Biochemist: The target is the PX domain of human sorting nexin-32: LQGDSSLQVEISDAVSERDKVKFTVQTKSCLPHFAQTEFSVVRQHEEFIWLHDAYVENEEYAGLIIPPAPPRPDFEASREKLQKLGEGDSSVTREEFAKMKQELEAEYLAIFKKTVAMHEVFLQRLAAHPTLRRDHNFFVFLEYGQDLS

The starting design is a 93-residue minibinder: GYELRLNPKTGKARVQRIGDDDDEDSGLDTRTAVFLFMLLPYLADVIDKARDVAENGAPDEEAAIATIEREARIFARLLRRFLQSLADKAAAQ

Predicted starting complex, target first:
């Protein structure tokens, strides 16, 4: 039985601008590698892909199941619905507009929440894996204060 | 510029000015904040298309301009209804 509370990762905050999402990745750790027991970094979707690809390309992990990369946030369907809402004739009442607007707002928010959850699960699967959790690139992802390339 | 910020624990969203590190927000409820934030990328897309035509031209310039005009009118209608909604809310307070 493993005591896996030694490395805990979550997404504590997220921001979106022009459908690009930035995630605040919060880490709590007792591992000796880390100088601090609590710390965070801001990461974009592309940096999650960088980390995933680093695992996939590492021959030391041949035979291990690498958690699948999280999907890129996709708001295109919501954008199309916004356009249709704006194409509506002036005959649409204030009440009808408000209902359609509310449904669209809920859909957009659901997509945003889902993308945050999927990026979080990816990291949590890595942190819980007995081998993958010790990867040097993972440690860099969690603590390095500048953009990853 | 502005960003939409999500608190994953509460599920609440707000619009903030980029660069602010505090929890201050625009005073808009979550739904209004989301709608405003959906409008801004739409405008940005219209502007980006217009700039691209101006800088790079288009194979059918008349069709490209017509598309941009249509999208600008859609944005203007959405904005007008959004602003009316804000004015109605302010009058009720």
């Amino acid at each position: 039985l493993q005591g896996d509370s030694s490395l805990q990762v979550e997404i504590s905050d997220a921001v979106s601008e022009r459908d690009k999402v930035k995630f605040t990745v919060q880490t709590k750790s007792c591992l000796p590698h880390f100088a601090q027991t609590e710390f965070s970094v801001v990461r974009q979707h592309e940096e999650f892909i960088w980390l995933h690809d680093a695992y996939v390309e590492n021959e030391e992990y041949a035979g291990l199941i690498i958690p699948p990369a999280p999907p890129r946030p996709d708001f295109e369907a919501s954008r199309e619905k916004l356009q249709k809402l704006g194409e509506g004739d002036s005959s649409v009442t204030r009440e009808e507009f408000a209902k359609m607007k509310q449904e669209l707002e809920a859909e957009y928010l659901a997509i945003f929440k889902k993308t945050v959850a999927m990026h979080e699960v990816f990291l949590q699967r890595l942190a819980a894996h007995p081998t993958l959790r010790r990867d040097h690139n993972f440690f860099v992802f969690l603590e390095y204060g500048q953009d990853l390339s | 510029g502005y960003e939409l910020r999500l608190n994953p624990k509460t599920g609440k969203a707000r619009v903030q000015r980029i660069g602010d590190d505090d929890d201050e927000d625009s005073g808009l409820d979550t739904r209004t904040a989301v709608f405003l934030f959906m409008l801004l990328p739409y405008l940005a897309d219209v502007i980006d298309k217009a700039r691209d035509v101006a800088e790079n031209g288009a194979p059918d310039e008349e069709a490209a301009i017509a598309t941009i005009e249509r999208e600008a009118r859609i944005f203007a209608r959405l904005l007008r209804r959004f602003l009316q909604s804000l004015a109605d809310k302010a009058a009720a307070q």

Where do they meet?

Structural biologist: The binder's first strand pairs with the backbone of target A14 and S16, while its two helices cover a hydrophobic patch around target L82, F97 and Y108. All structures and binding changes here are computed rather than measured.

Biochemist: What do the binder replacements R31S/R81L/Q84D do?

Structural biologist: Predicted affinity barely moves, so the starting design stays. On the helices, S31 gains a hydrogen bond to target E105, and D84 a salt bridge to target R94. L81 still touches target F97 but loses arginine's hydrogen bond to the target V92 backbone. Gains and losses may cancel.

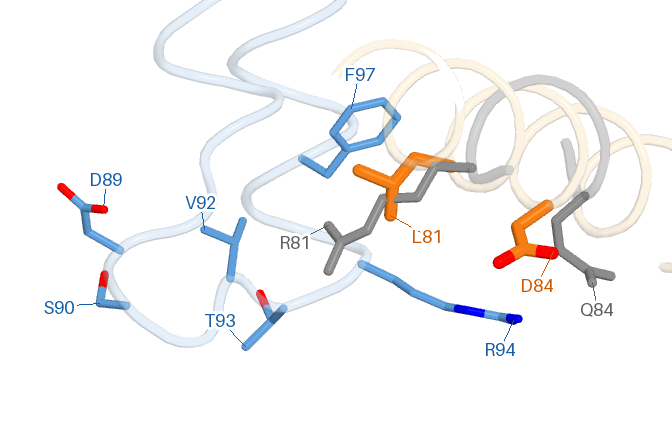
R81L/Q84D near target V92, R94 and F97, with old side chains gray, new ones orange and target residues blue. These views use one predicted model apiece and draw its polar contacts as dashes; a bond that most other predictions lack is treated as absent in the text.

Biochemist: And P8F/V34D/P41Y?

Structural biologist: They are expected to hurt. Loop residue P8 lay against target S12, D13 and V116, and helical V34 against target E105 and Y108. The new complex is uncertain, though an aspartate beside that glutamate could be repelled.

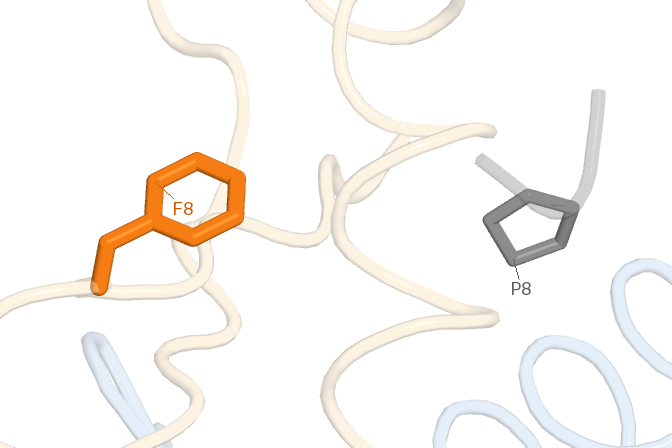
P8F, with the old binder laid onto the new pose.

Biochemist: How about L6H/R31W/R77L?

Structural biologist: Predicted affinity falls. The binder sits differently, with W31 against target K101, L104 and E105, and L77 against target V92 and F97. H6 loses leucine's backbone pairing with target A14 and its packing on target F112 and K113. The new helix contacts apparently cannot compensate.

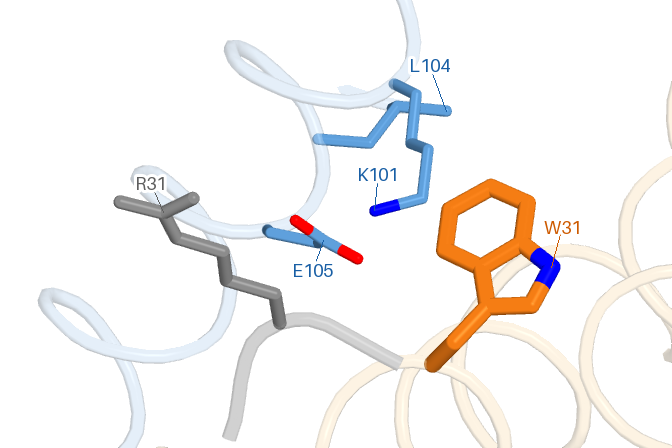
R31W near target K101, L104 and E105, with the old binder overlaid on the new pose.

Biochemist: What happens with R5F/F35Y/M38F?

Structural biologist: This design is expected to be a much weaker binder, and it has no reliable placement. Phenylalanine cannot keep R5's salt bridge to target D13, and tyrosine adds a hydroxyl where F35 met target L82 and L85. Either could contribute.

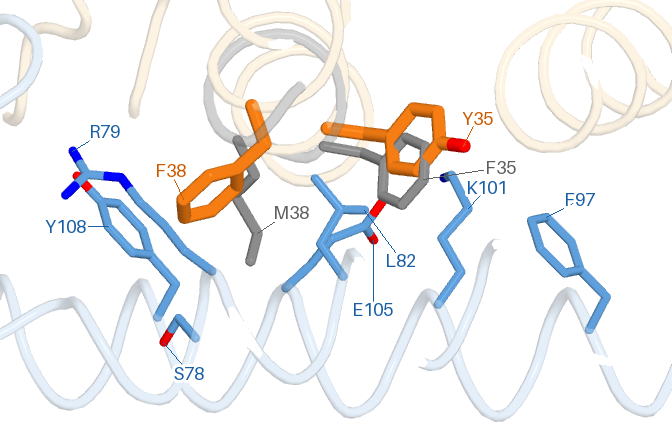
F35Y/M38F among target L82, F97, K101 and Y108.

Biochemist: And M38F in different company, as E3R/I18E/M38F?

Structural biologist: The predicted effect is neutral, and nothing carries forward. F38 keeps methionine's contacts with target S78, L82, L104 and Y108, so a ring seems to fit. R3 forms a salt bridge with target E17, while E18 brings a like charge near that same residue.

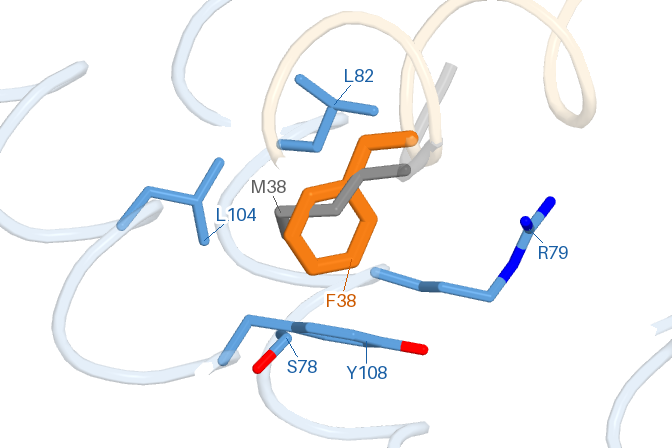
M38F beside target S78, L82, L104 and Y108.

Biochemist: What about R31H/I47E/S85H?

Structural biologist: Predicted affinity rises, making this the best design so far. H31 rests on target E105, which arginine only grazed, and H85 reaches target K101, where serine had no steady partner. Position 47 makes no lasting contact either way, but neighboring D48 gains a salt bridge to target R18. The credit can't be divided.

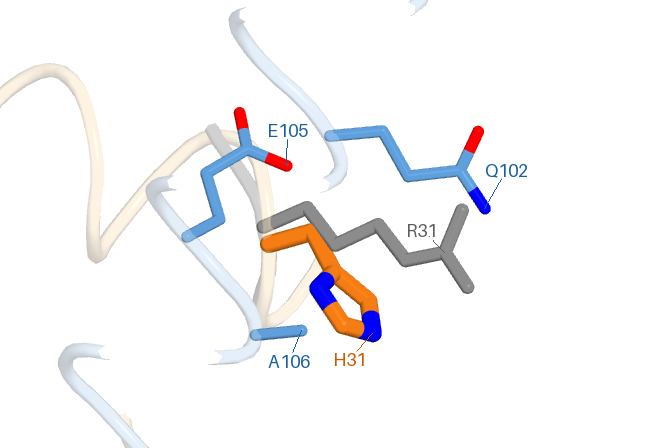
R31H beside target Q102, E105 and A106.

Biochemist: From there, what does L4D/G11I/H31N do?

Structural biologist: It is predicted to weaken binding greatly, leaving no trustworthy pose. L4 paired with the target S16 backbone and lay against target Y108 and F112. Burying a charged aspartate against those rings would probably be costly.

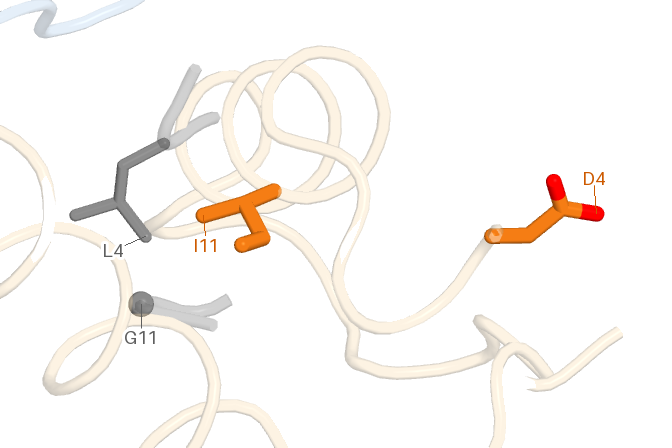
L4D/G11I, with the old binder superposed on the new pose.

Biochemist: And Y2K/M38V/L78W/H85D?

Structural biologist: Predicted affinity falls steeply. The new arrangement is unclear, but valine may be too short to fill M38's place, and tryptophan too bulky where L78 met target L82, L85 and G86.

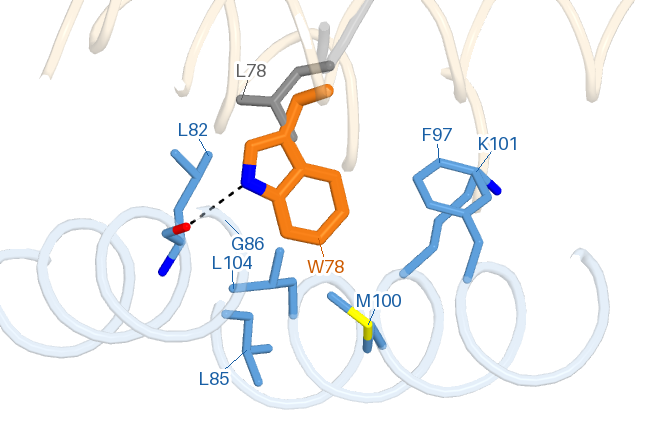
L78W among target L82, L85, G86 and F97.

Biochemist: How does Y2N/E3F/L39G/R81F fare?

Structural biologist: The predicted effect is strongly negative, with no dependable pose. Glycine may loosen the first helix, and phenylalanine cannot reproduce R81's hydrogen bond to the backbone of target D89.

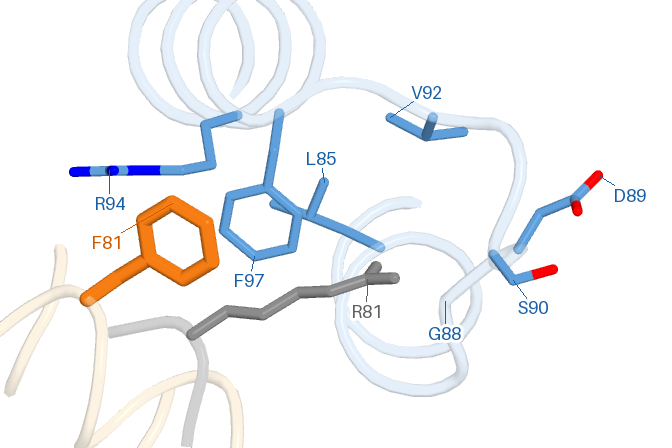
R81F near target D89, V92 and F97.

Biochemist: What about E3F/L6R/Q84D/H85V?

Structural biologist: It is expected to be a weaker binder. D84 makes a salt bridge to target R94, and V85 touches target F97 and A98, but the binder shifts. Both L4 and R6 lose their backbone pairing with the target strand, which probably outweighs those gains.

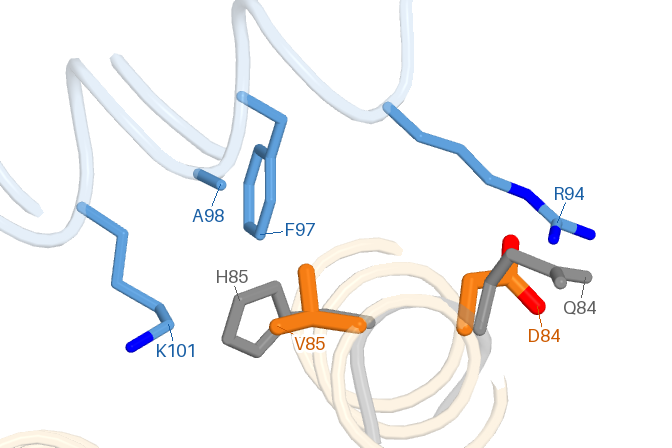
Q84D/H85V beside target R94, F97, A98 and K101.

Biochemist: And H31E/Y42L/I74M?

Structural biologist: Predicted affinity rises sharply, and this becomes the best design so far. On the helices, E31 still touches target E105, L42 keeps target L82 but leaves target Q83, and M74 trades target E87 for Q83. Leucine may suit that hydrophobic surface better than tyrosine, but these modest changes don't explain so large a gain.

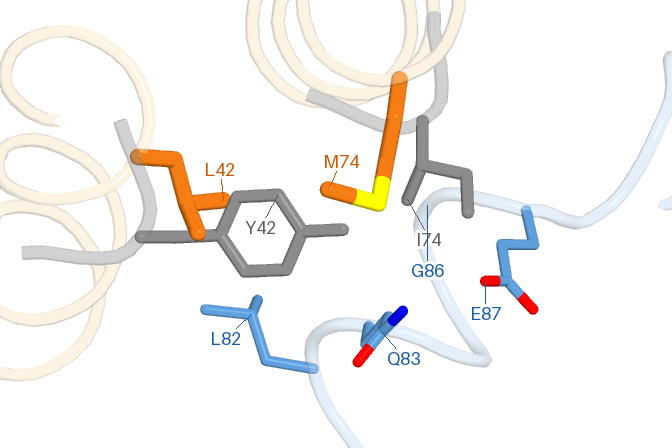
Y42L/I74M beside target L82, Q83, G86 and E87.

Biochemist: What happens with E31H/T32G/P41A/M74I?

Structural biologist: These replacements are predicted to strengthen binding and are carried forward. Restored H31 touches target E105 and A106, and restored I74 spans target Q83, G86 and E87. G32 has no steady partner. A41 meets target R18 as proline did, and binder A44 now joins it. Removing proline may let the helix settle, though that replacement isn't isolated.

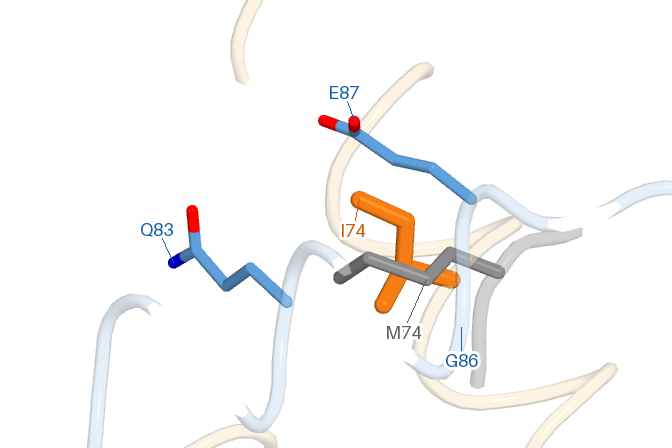
M74I against target Q83, G86 and E87.

Biochemist: How about L6I/I18H/D48R?

Structural biologist: The predicted effect is negative. I6 preserves the strand pairing, and H18 adds a hydrogen bond to target E17. However, reversing D48's charge removes its salt bridge to target R18, which also loses its packing with binder A41 and A44. That seems the likeliest cost.

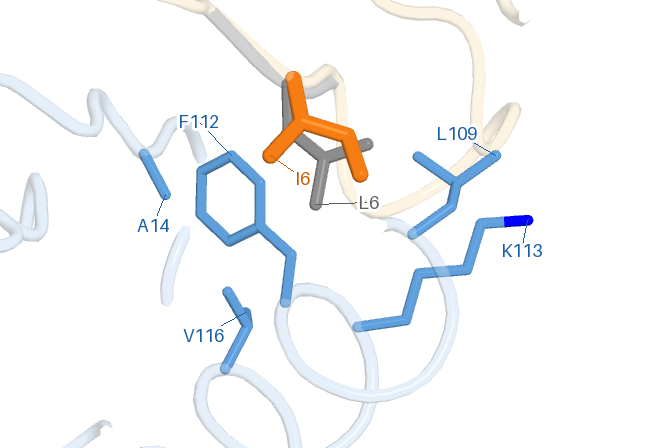
L6I near target A14, F112 and K113.

Biochemist: And L4H/R5A/R81K?

Structural biologist: They are expected to hurt badly. H4 retains the backbone pairing and aromatic neighbors, but is more polar than leucine. A5 loses the salt bridge to target D13, and K81 the hydrogen bonds to the backbone of target D89 and V92. Lysine keeps arginine's charge without its reach or branched hydrogen-bonding tip.

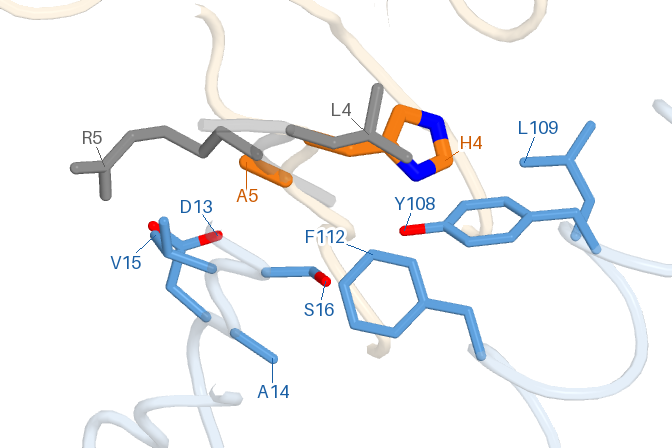
L4H/R5A near target D13, S16, Y108 and F112.

Biochemist: What does E3L/L4Q/F35N/F82W do?

Structural biologist: Predicted affinity falls a long way. The binder moves, putting N35 and W82 against target I65, while positions 3 and 4 lose steady contact. F35 had nestled among target L82, L85 and F97, so making both it and L4 polar plausibly removes hydrophobic anchors.

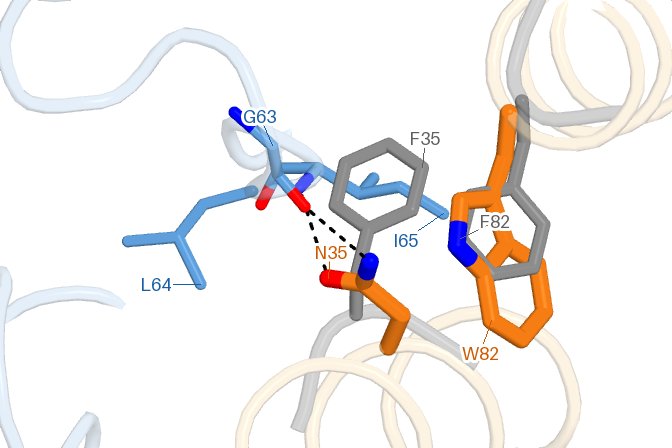
F35N/F82W near target G63, L64 and I65, with the old binder laid onto the new pose.

Biochemist: And H31R/V34I/A41L/R81F?

Structural biologist: This design is expected to be a weaker binder. R31 and L41 keep their predecessors' partners, while I34 trades target E105 for L109. F81 touches target F97 but gives up the hydrogen bonds to the target loop, and binder L42 leaves target L82. Those losses may explain the drop.

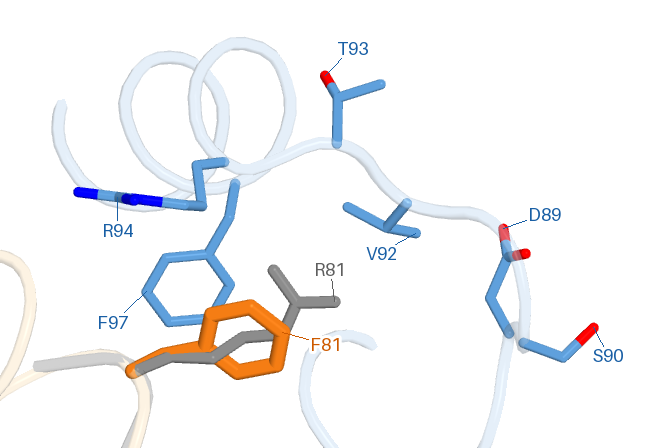
R81F beside target D89, V92 and F97.

Biochemist: Which design comes out best overall?

Structural biologist: The one carrying R31H/T32G/P41A/Y42L/I47E/S85H relative to the start. It has a confidently modelled interface and is expected to be a much stronger binder than the starting design.

Its sequence is: GYELRLNPKTGKARVQRIGDDDDEDSGLDTHGAVFLFMLLALLADVEDKARDVAENGAPDEEAAIATIEREARIFARLLRRFLQHLADKAAAQ

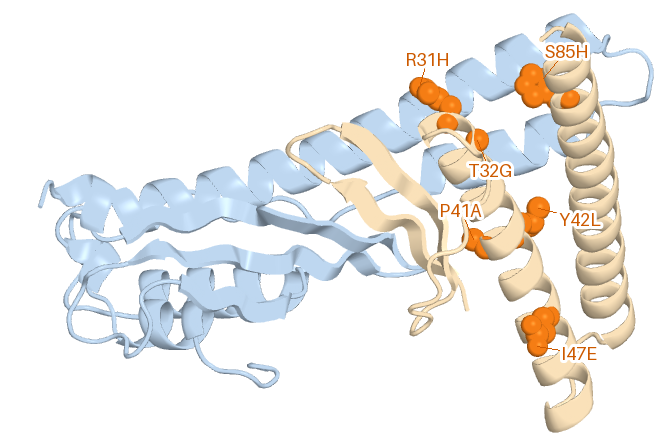
The final complex, with the target pale blue, the binder pale orange and side chains that differ from the start as orange spheres.

Biochemist: So what does this target want from a binder?

Structural biologist: Replacements always came in groups, so individual preferences are inferences. The predictions favor a paired strand with leucines at binder positions 4 and 6 against target F112, and R5 opposite target D13. On the helices, they favor hydrophobic F35, M38, L42 and L78 around target L82, with V34 on target Y108. Phenylalanine appears tolerated at 38.

Around that core, the favored binder presents small A41 and acidic D45 and D48 to target R18, and H31 and H85 to target E105 and K101 respectively. Its R81 holds the backbone of the target loop, although a design with leucine there breaks even.

The predictions argue against polar or charged residues at binder positions 4, 6, 34 and 35, a positive charge at 48, and new peripheral contacts gained at the expense of strand pairing.